The binder covers a mixed surface on its target, the bacterial UPF0311 protein UC35_06885: a helix rich in alanine, and neighboring strands that present arginines and aspartates.

Target sequence: MIRTRPLFEMRLQVPQIVDMGDTPLGRRRIATVTGGSFHGERLRGEVVGAPAGDWLLQRKDGVTVLDVRLLLRTDDGEHIYMSYRGVRHGPADVMARLAAGEPVDPGSYYFRIVPVFETAATQYEWINKIVAVGTGRREPSGPVYAIEELL

The binder is a nanobody (VHH), with loops CDR1, CDR2 and CDR3 held on a framework.

Starting sequence: EVQLVESGGGVVQPGGSLRLSCAASGFTGNFDYYYWYRQAAGIERELIASITSGGGTEYVDSVKGRFTISRDNSENTMYLQMNSLRAEDTGLYYCAAINGAWGYGMDGSSLYWGQGTLVTVSS

Here is the predicted structure of the unmutated complex.
């Protein structure tokens, strides 16, 4: 049985998404991340805007593939690179309700990510040596991720 | 500005057929999803059919086998072919479309609606 423990919760500010339209690979969108925050027992801080973004691909089967690169800055001034890939999908009626801004149970759709971390900071070097997974949800303020460390 | 305009509604006998159209304007790409909803008098609007940009479809049980949703991406138009119509199919039919953003950060909503077209099934 895989065991996990909380690593941090992350909230992103995503004010704009550029829609490139249909490419041979699918519907490409580029989401600009301008900021955000993360908070956990062992580390907390802010998401550094520019450069930060999500190179979204909507596949023809309706699955959204996320491809995100972020820089995190801890409250004590250290930098952690975070990148993640993930998938997001759900039943058509659930997707319509999300698009309408209605409250939707996060359990009614599938939103999962696999993040990777990299830092030169001595006090956070342990994050270079872990495997993590996450769940995402949509809130009015933007996407929210609960990140878990595999034990 | 994105606009969706339905057409094709009307009065039809039970067992008859109608074809509804939904034409989109003000949008240069293809929508990720098109939807058909219907609303009978005194009832909340219900989703009855959906189609993805790649042609994947879903239907509610009450219309499965009788209704067919389709889309023409080159014309930015979606259709609902309704066969074997019944009195309970009477209602106002709305098209809707999403561009897949789903984020509040853009405008709080990526769902666009048409004005509706009336379908009456009566003898």

Numbering runs sequentially along each chain and follows no antibody scheme. All structures here are computer models, and every effect on binding is predicted from them, not measured. Each candidate is made from the best design so far, called the reference, and compared with it.

## Candidate 1

Problem: Binder F31 in CDR1 grazes target R27, while S109 and S110 in CDR3 brush target A99. What do F31R, S109F and S110G do together?

Solution: They are predicted to weaken binding greatly, and no reliable pose emerges. An arginine near target R27 may be repelled, but no edit is tested alone. The starting design remains the reference.

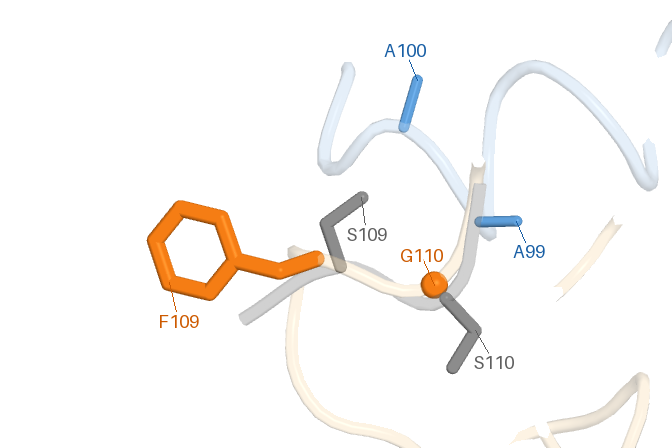
S109F and S110G are overlaid on the reference pose near target A99 and A100, with old side chains gray, new ones orange and target residues blue. Here and below, any dashes link polar atoms that lie close in one sampled model; the discussion ignores those that don't recur across predictions.

## Candidate 2

Problem: In CDR1, F27 lightly touches target R27 and G29 has no lasting contact; in CDR3, S110 skims target A99. How do F27E, G29L and S110P fare?

Solution: The result is a large predicted loss, with the binder's placement uncertain. Proline may constrain CDR3 unfavorably, though such faint original contacts cannot identify the cause.

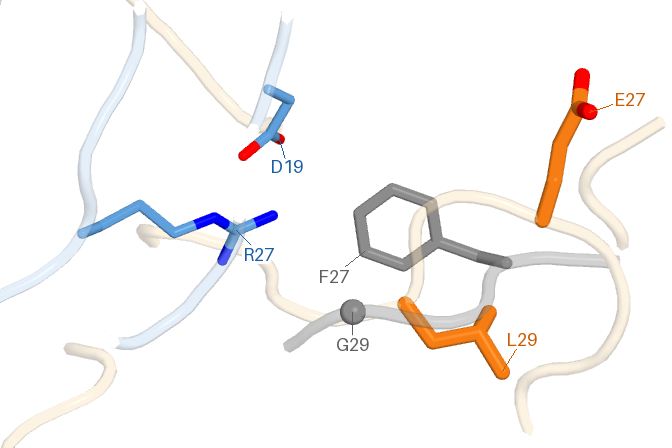
F27E and G29L are laid onto the reference pose beside target D19 and R27.

## Candidate 3

Problem: Binder G103 in CDR3 only just reaches target R138. What follows when G103W adds a large aromatic side chain?

Solution: Predicted binding is about the same, so the edit is dropped. W103 lies against target R88, L98, Y109, F111 and R138, and binder M106 meets target P15 and Q16. Binder W102 gains a backbone hydrogen bond to target R138 but loses its packing on R88. The new tryptophan may partly take over its neighbor's role, so added contacts need not add up to a gain.

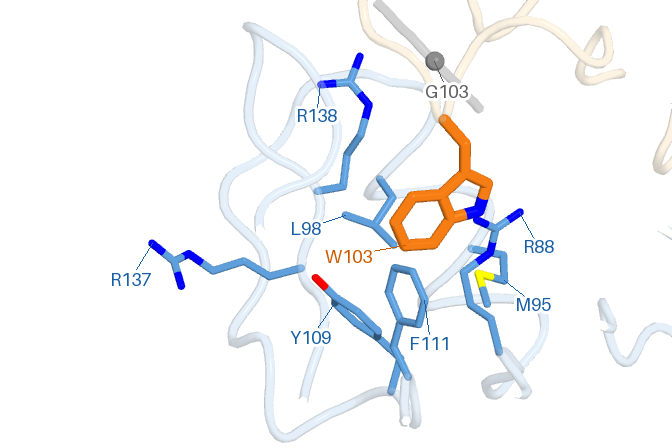
G103W is shown with target R88, L98, Y109, F111 and R138.

## Candidate 4

Problem: Binder I98 in CDR3 rests on A99 of the target helix. What is the effect of I98Y?

Solution: The edit is expected to hurt, and it yields no dependable pose. Tyrosine's long ring and polar tip probably fit poorly where a compact aliphatic side chain meets the helix.

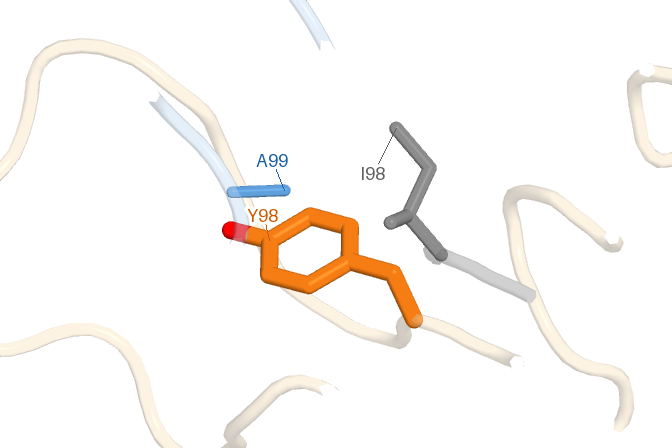
I98Y appears beside target A99.

## Candidate 5

Problem: In CDR3, Y104 grazes target R138, G108 has no consistent partner, and S110 brushes target A99. What comes of Y104W, G108P and S110G?

Solution: The modelled interaction gets weaker, and its geometry is unresolved. Adding proline and moving a glycine could change the loop's preferred shape, but the larger ring may also contribute.

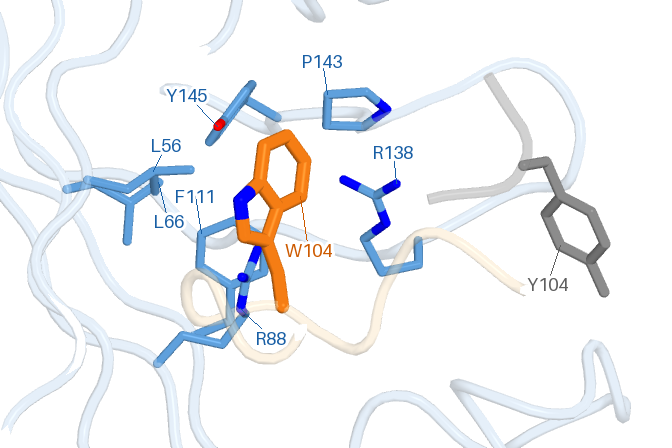
Y104W is overlaid on the reference pose near target R88, F111, R138 and P143.

## Candidate 6

Problem: Binder G105 in CDR3 makes glancing contact with target V14. How does G105R compare with the reference?

Solution: Predicted binding is essentially unchanged, and the reference stays. R105 only skims target P15 and R138. The pose shifts: binder Y33 gains packing on target A96 and A99, but N30 loses its hydrogen bond to target D22, and Y35 its hold on target A92. Binder D32 also nears the like-charged target D19. These changes plausibly cancel.

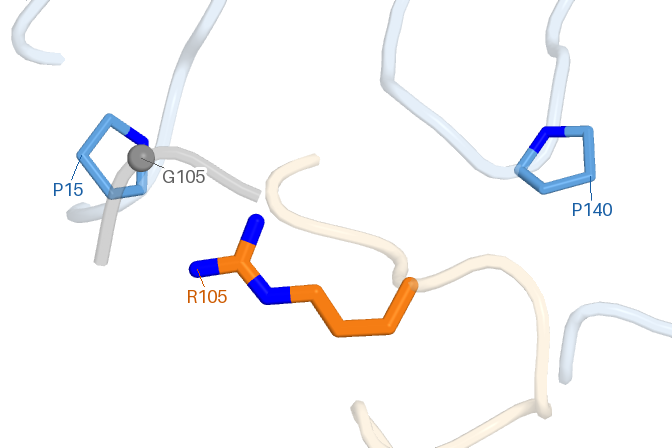
G105R is shown near target P15 and P140, with the old binder laid onto the new pose.

## Candidate 7

Problem: Binder G29 in CDR1 makes no sustained contact with the target. What does the added methyl group of G29A do?

Solution: It is predicted to destabilize the complex, and no trustworthy pose results. The contacts do not explain this loss.

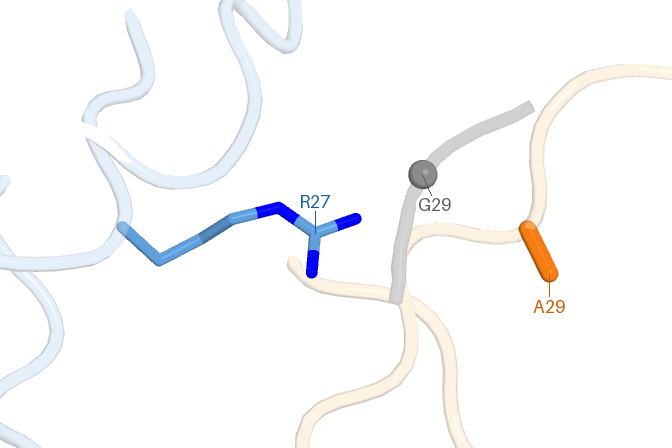
G29A is superimposed on the reference pose beside target R27.

## Candidate 8

Problem: Binder D32 in CDR1 forms a salt bridge with target R29 and lies against Q58. In CDR3, Y104 grazes target R138, and L111 covers target A99 and A100. What happens with D32T, Y104F and L111Y?

Solution: The modelled interaction becomes much weaker, with no clear arrangement. Threonine cannot keep the salt bridge, a likely cost, although the other edits may share the blame.

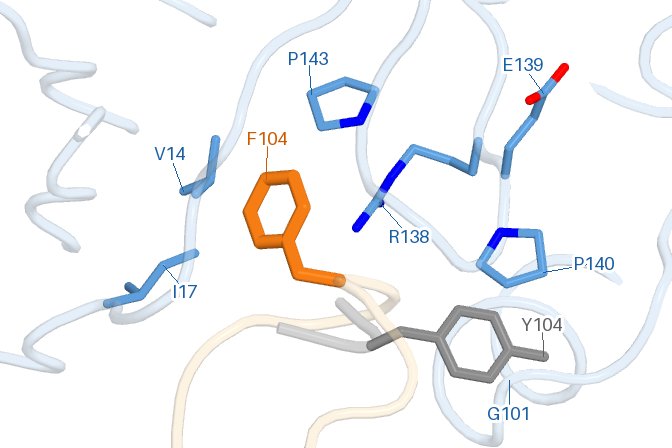
Y104F is drawn with target V14, I17, R138 and P143.

## Candidate 9

Problem: Binder F27 in CDR1 sits at the fringe of the interface, by target R27. Does F27L change the prediction?

Solution: The edit is roughly neutral for predicted binding and is not kept. L27 has no stable target contact, and binder N30 loses its hydrogen bond to target D22. Leucine may preserve enough hydrophobic character to support the loop.

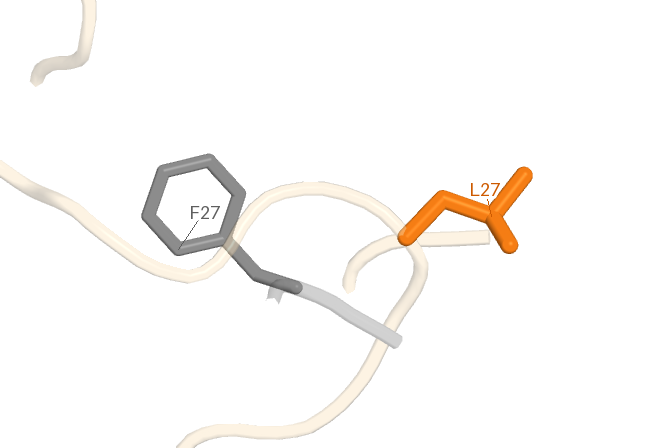
F27L is shown with the old binder laid onto the new pose and no target residue near enough to draw.

## Candidate 10

Problem: In CDR3, W102 nestles against target R88, M95 and A99, G108 lacks a regular contact, and S110 skims target A99. How do W102Y, G108P and S110G perform?

Solution: They are expected to hurt badly, leaving the pose in doubt. Candidate 5 shares the last two edits and loses less, which suggests, without isolating it, that tryptophan's broad ring matters at position 102.

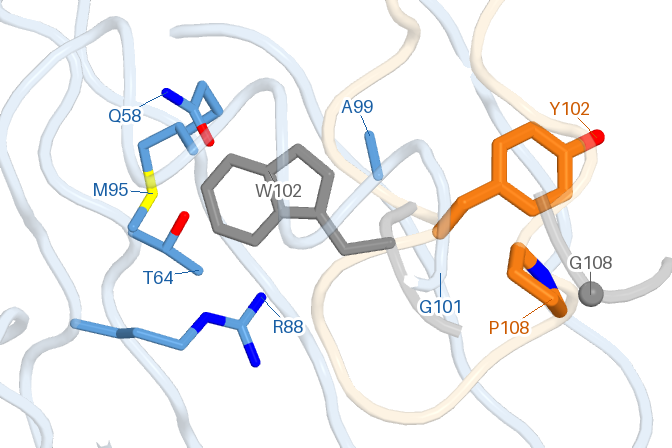
W102Y and G108P are placed on the reference pose near target R88, M95 and A99.

## Candidate 11

Problem: Binder D32 pairs with target R29 and leans on Q58. What does D32G do alone?

Solution: A large predicted loss follows, with no credible pose. This single edit shows that the position matters, probably because its carboxylate balances the target arginine's positive charge.

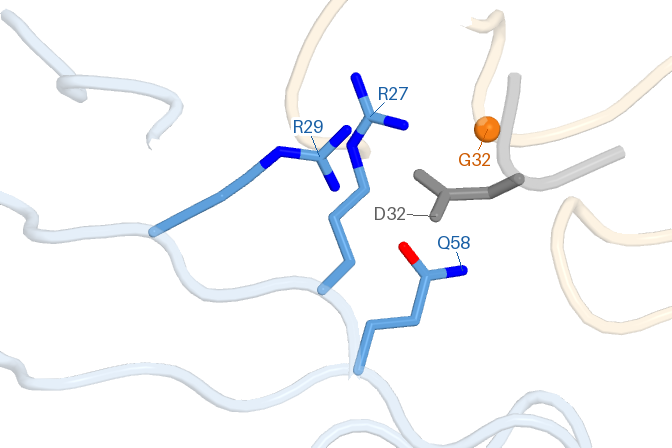
D32G appears with target R27, R29 and Q58.

## Candidate 12

Problem: Binder D32 bridges to target R29, S50 in CDR2 brushes target A92, and S109 in CDR3 grazes target A99. What results from D32S, S50R and S109T?

Solution: The set is predicted to destabilize the complex severely, and new contacts cannot be read reliably. Serine's hydroxyl probably cannot replace a charge, consistent with the other D32 replacements, though R50 might also crowd the helix.

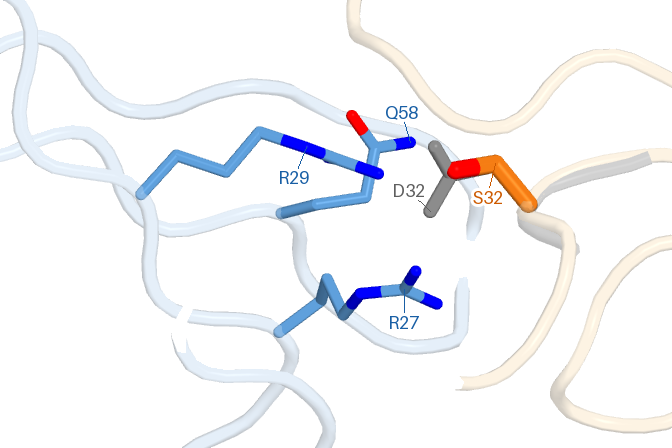
D32S is laid onto the reference pose beside target R27, R29 and Q58.

## Candidate 13

Problem: Binder I98 in CDR3 sits against target A99. What happens when I98L keeps the size but moves the side chain's branch?

Solution: The edit is predicted to strengthen binding, and this candidate becomes the reference. L98 still meets target A99. Binder N99 gains a hydrogen bond to target R29, while Y35 loses one to the backbone of target A92. Leucine may let the loop settle differently without the bulk of tyrosine.

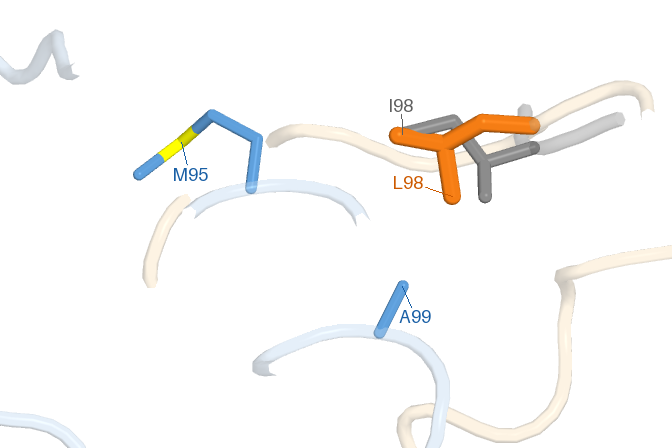
I98L is shown against target M95 and A99.

## Candidate 14

Problem: In the new reference, G54 in CDR2 shares a backbone-to-backbone hydrogen bond with target K60. Binder F27 grazes target R27, and G108 skims target A99 and A100. What do F27R, G54L and G108R bring?

Solution: Predicted binding falls sharply, and no convincing pose remains. Leucine may obstruct the close backbone approach, and extra arginines may suit this arginine-bearing surface poorly. The effects cannot be separated.

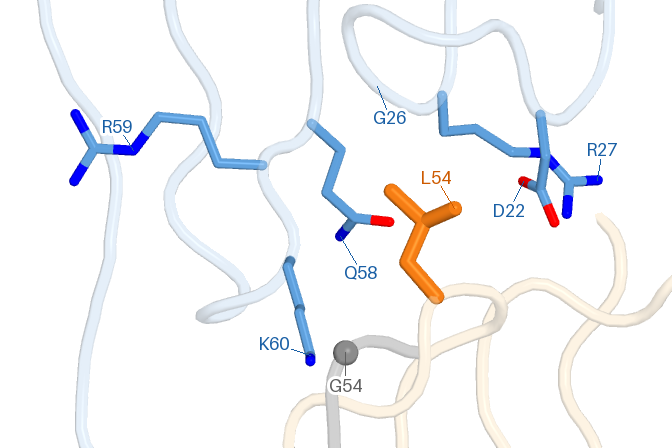
G54L is drawn near target D22, R27, Q58, R59 and K60.

## Candidate 15

Problem: Binder G29 now brushes target R27. In CDR3, A101 grazes target R29 and L111 rests on target A100. How do G29Y, A101S and L111I fare?

Solution: The modelled interaction holds about level, so the reference stands. Y29 lies over target D19, M20 and G21 and hydrogen-bonds to the D19 backbone. I111 spans target A96, A99 and A100, while S101 makes only faint contacts. Binder Y35 regains its bond to target A92, but N99 loses its bond to target R29, perhaps offsetting the gains.

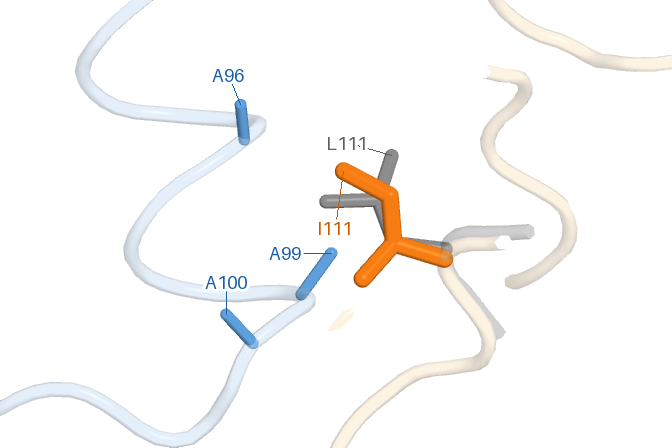
L111I appears beside target A96, A99 and A100.

## Candidate 16

Problem: Binder G29 skims target R27, and N30 hydrogen-bonds to target D22 and, through its backbone, to R27. G100 in CDR3 just reaches target R29. What do G29Y, N30S and G100D do?

Solution: They give a large predicted gain and are carried forward. Y29 covers target D19, M20, G21 and R27, S30 preserves the bonds of N30, and D100 lies against target R29. As the pose shifts, binder D32 adds a salt bridge to target R27, Y33 meets target M95, and Y35 bonds again to the target's A92 backbone. Binder E58 loses its bond to that backbone, and Y104 leaves target D54 and L56.

Added negative charge near the arginines plausibly complements the tyrosine's packing. G29Y also appears in the neutral Candidate 15, however, and no single edit can take the credit.

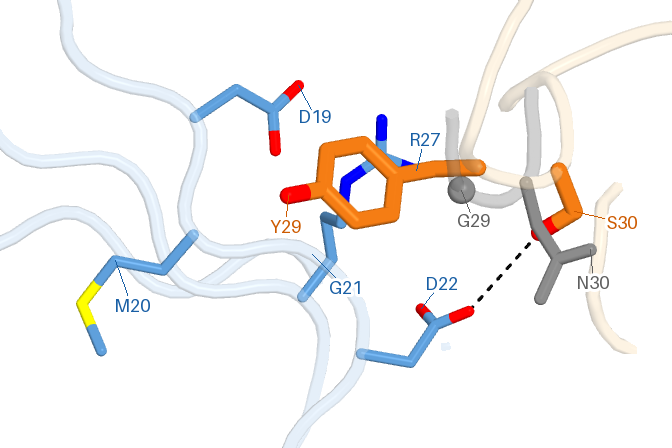
G29Y and N30S are shown with target D19, M20, G21, D22 and R27.

## The resulting design

Candidate 16 is the best overall, carrying G29Y, N30S, I98L and G100D. It is predicted to bind far better than the start, with moderate confidence in the modelled interface.

Final sequence: EVQLVESGGGVVQPGGSLRLSCAASGFTYSFDYYYWYRQAAGIERELIASITSGGGTEYVDSVKGRFTISRDNSENTMYLQMNSLRAEDTGLYYCAALNDAWGYGMDGSSLYWGQGTLVTVSS

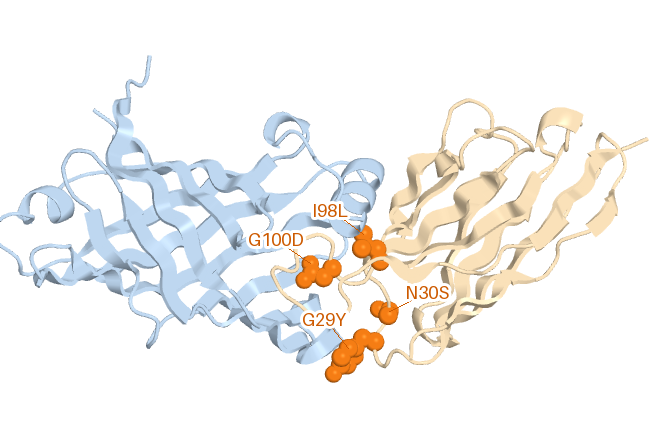
The whole final complex shows the target in pale blue, the binder in pale orange and side chains that differ from the start as orange spheres.

## What this target wants

Along the target's strands, the predictions favor acidic and polar partners for R27 and R29. Binder D32 has the clearest support, joined by N99 and D100. The favored combination also places an aromatic Y29 over target D19 to G21 and a small hydrogen-bonding S30 by target D22. Binder T52 and G54 bond to the backbone of target K60.

Against the helix, the predictions favor fitted hydrophobic packing: leucine at binder position 98, tyrosines at 33 and 35, and the broad W102 reaching target R88, M95 and L98.

They argue against removing the charge at binder position 32, or introducing tyrosine at 98 or alanine at 29. With less certainty, since these edits come in groups, they also disfavor shrinking W102, enlarging G54 and placing proline at 108 or 110. Extra bulk at 103 or 105 brings no predicted benefit.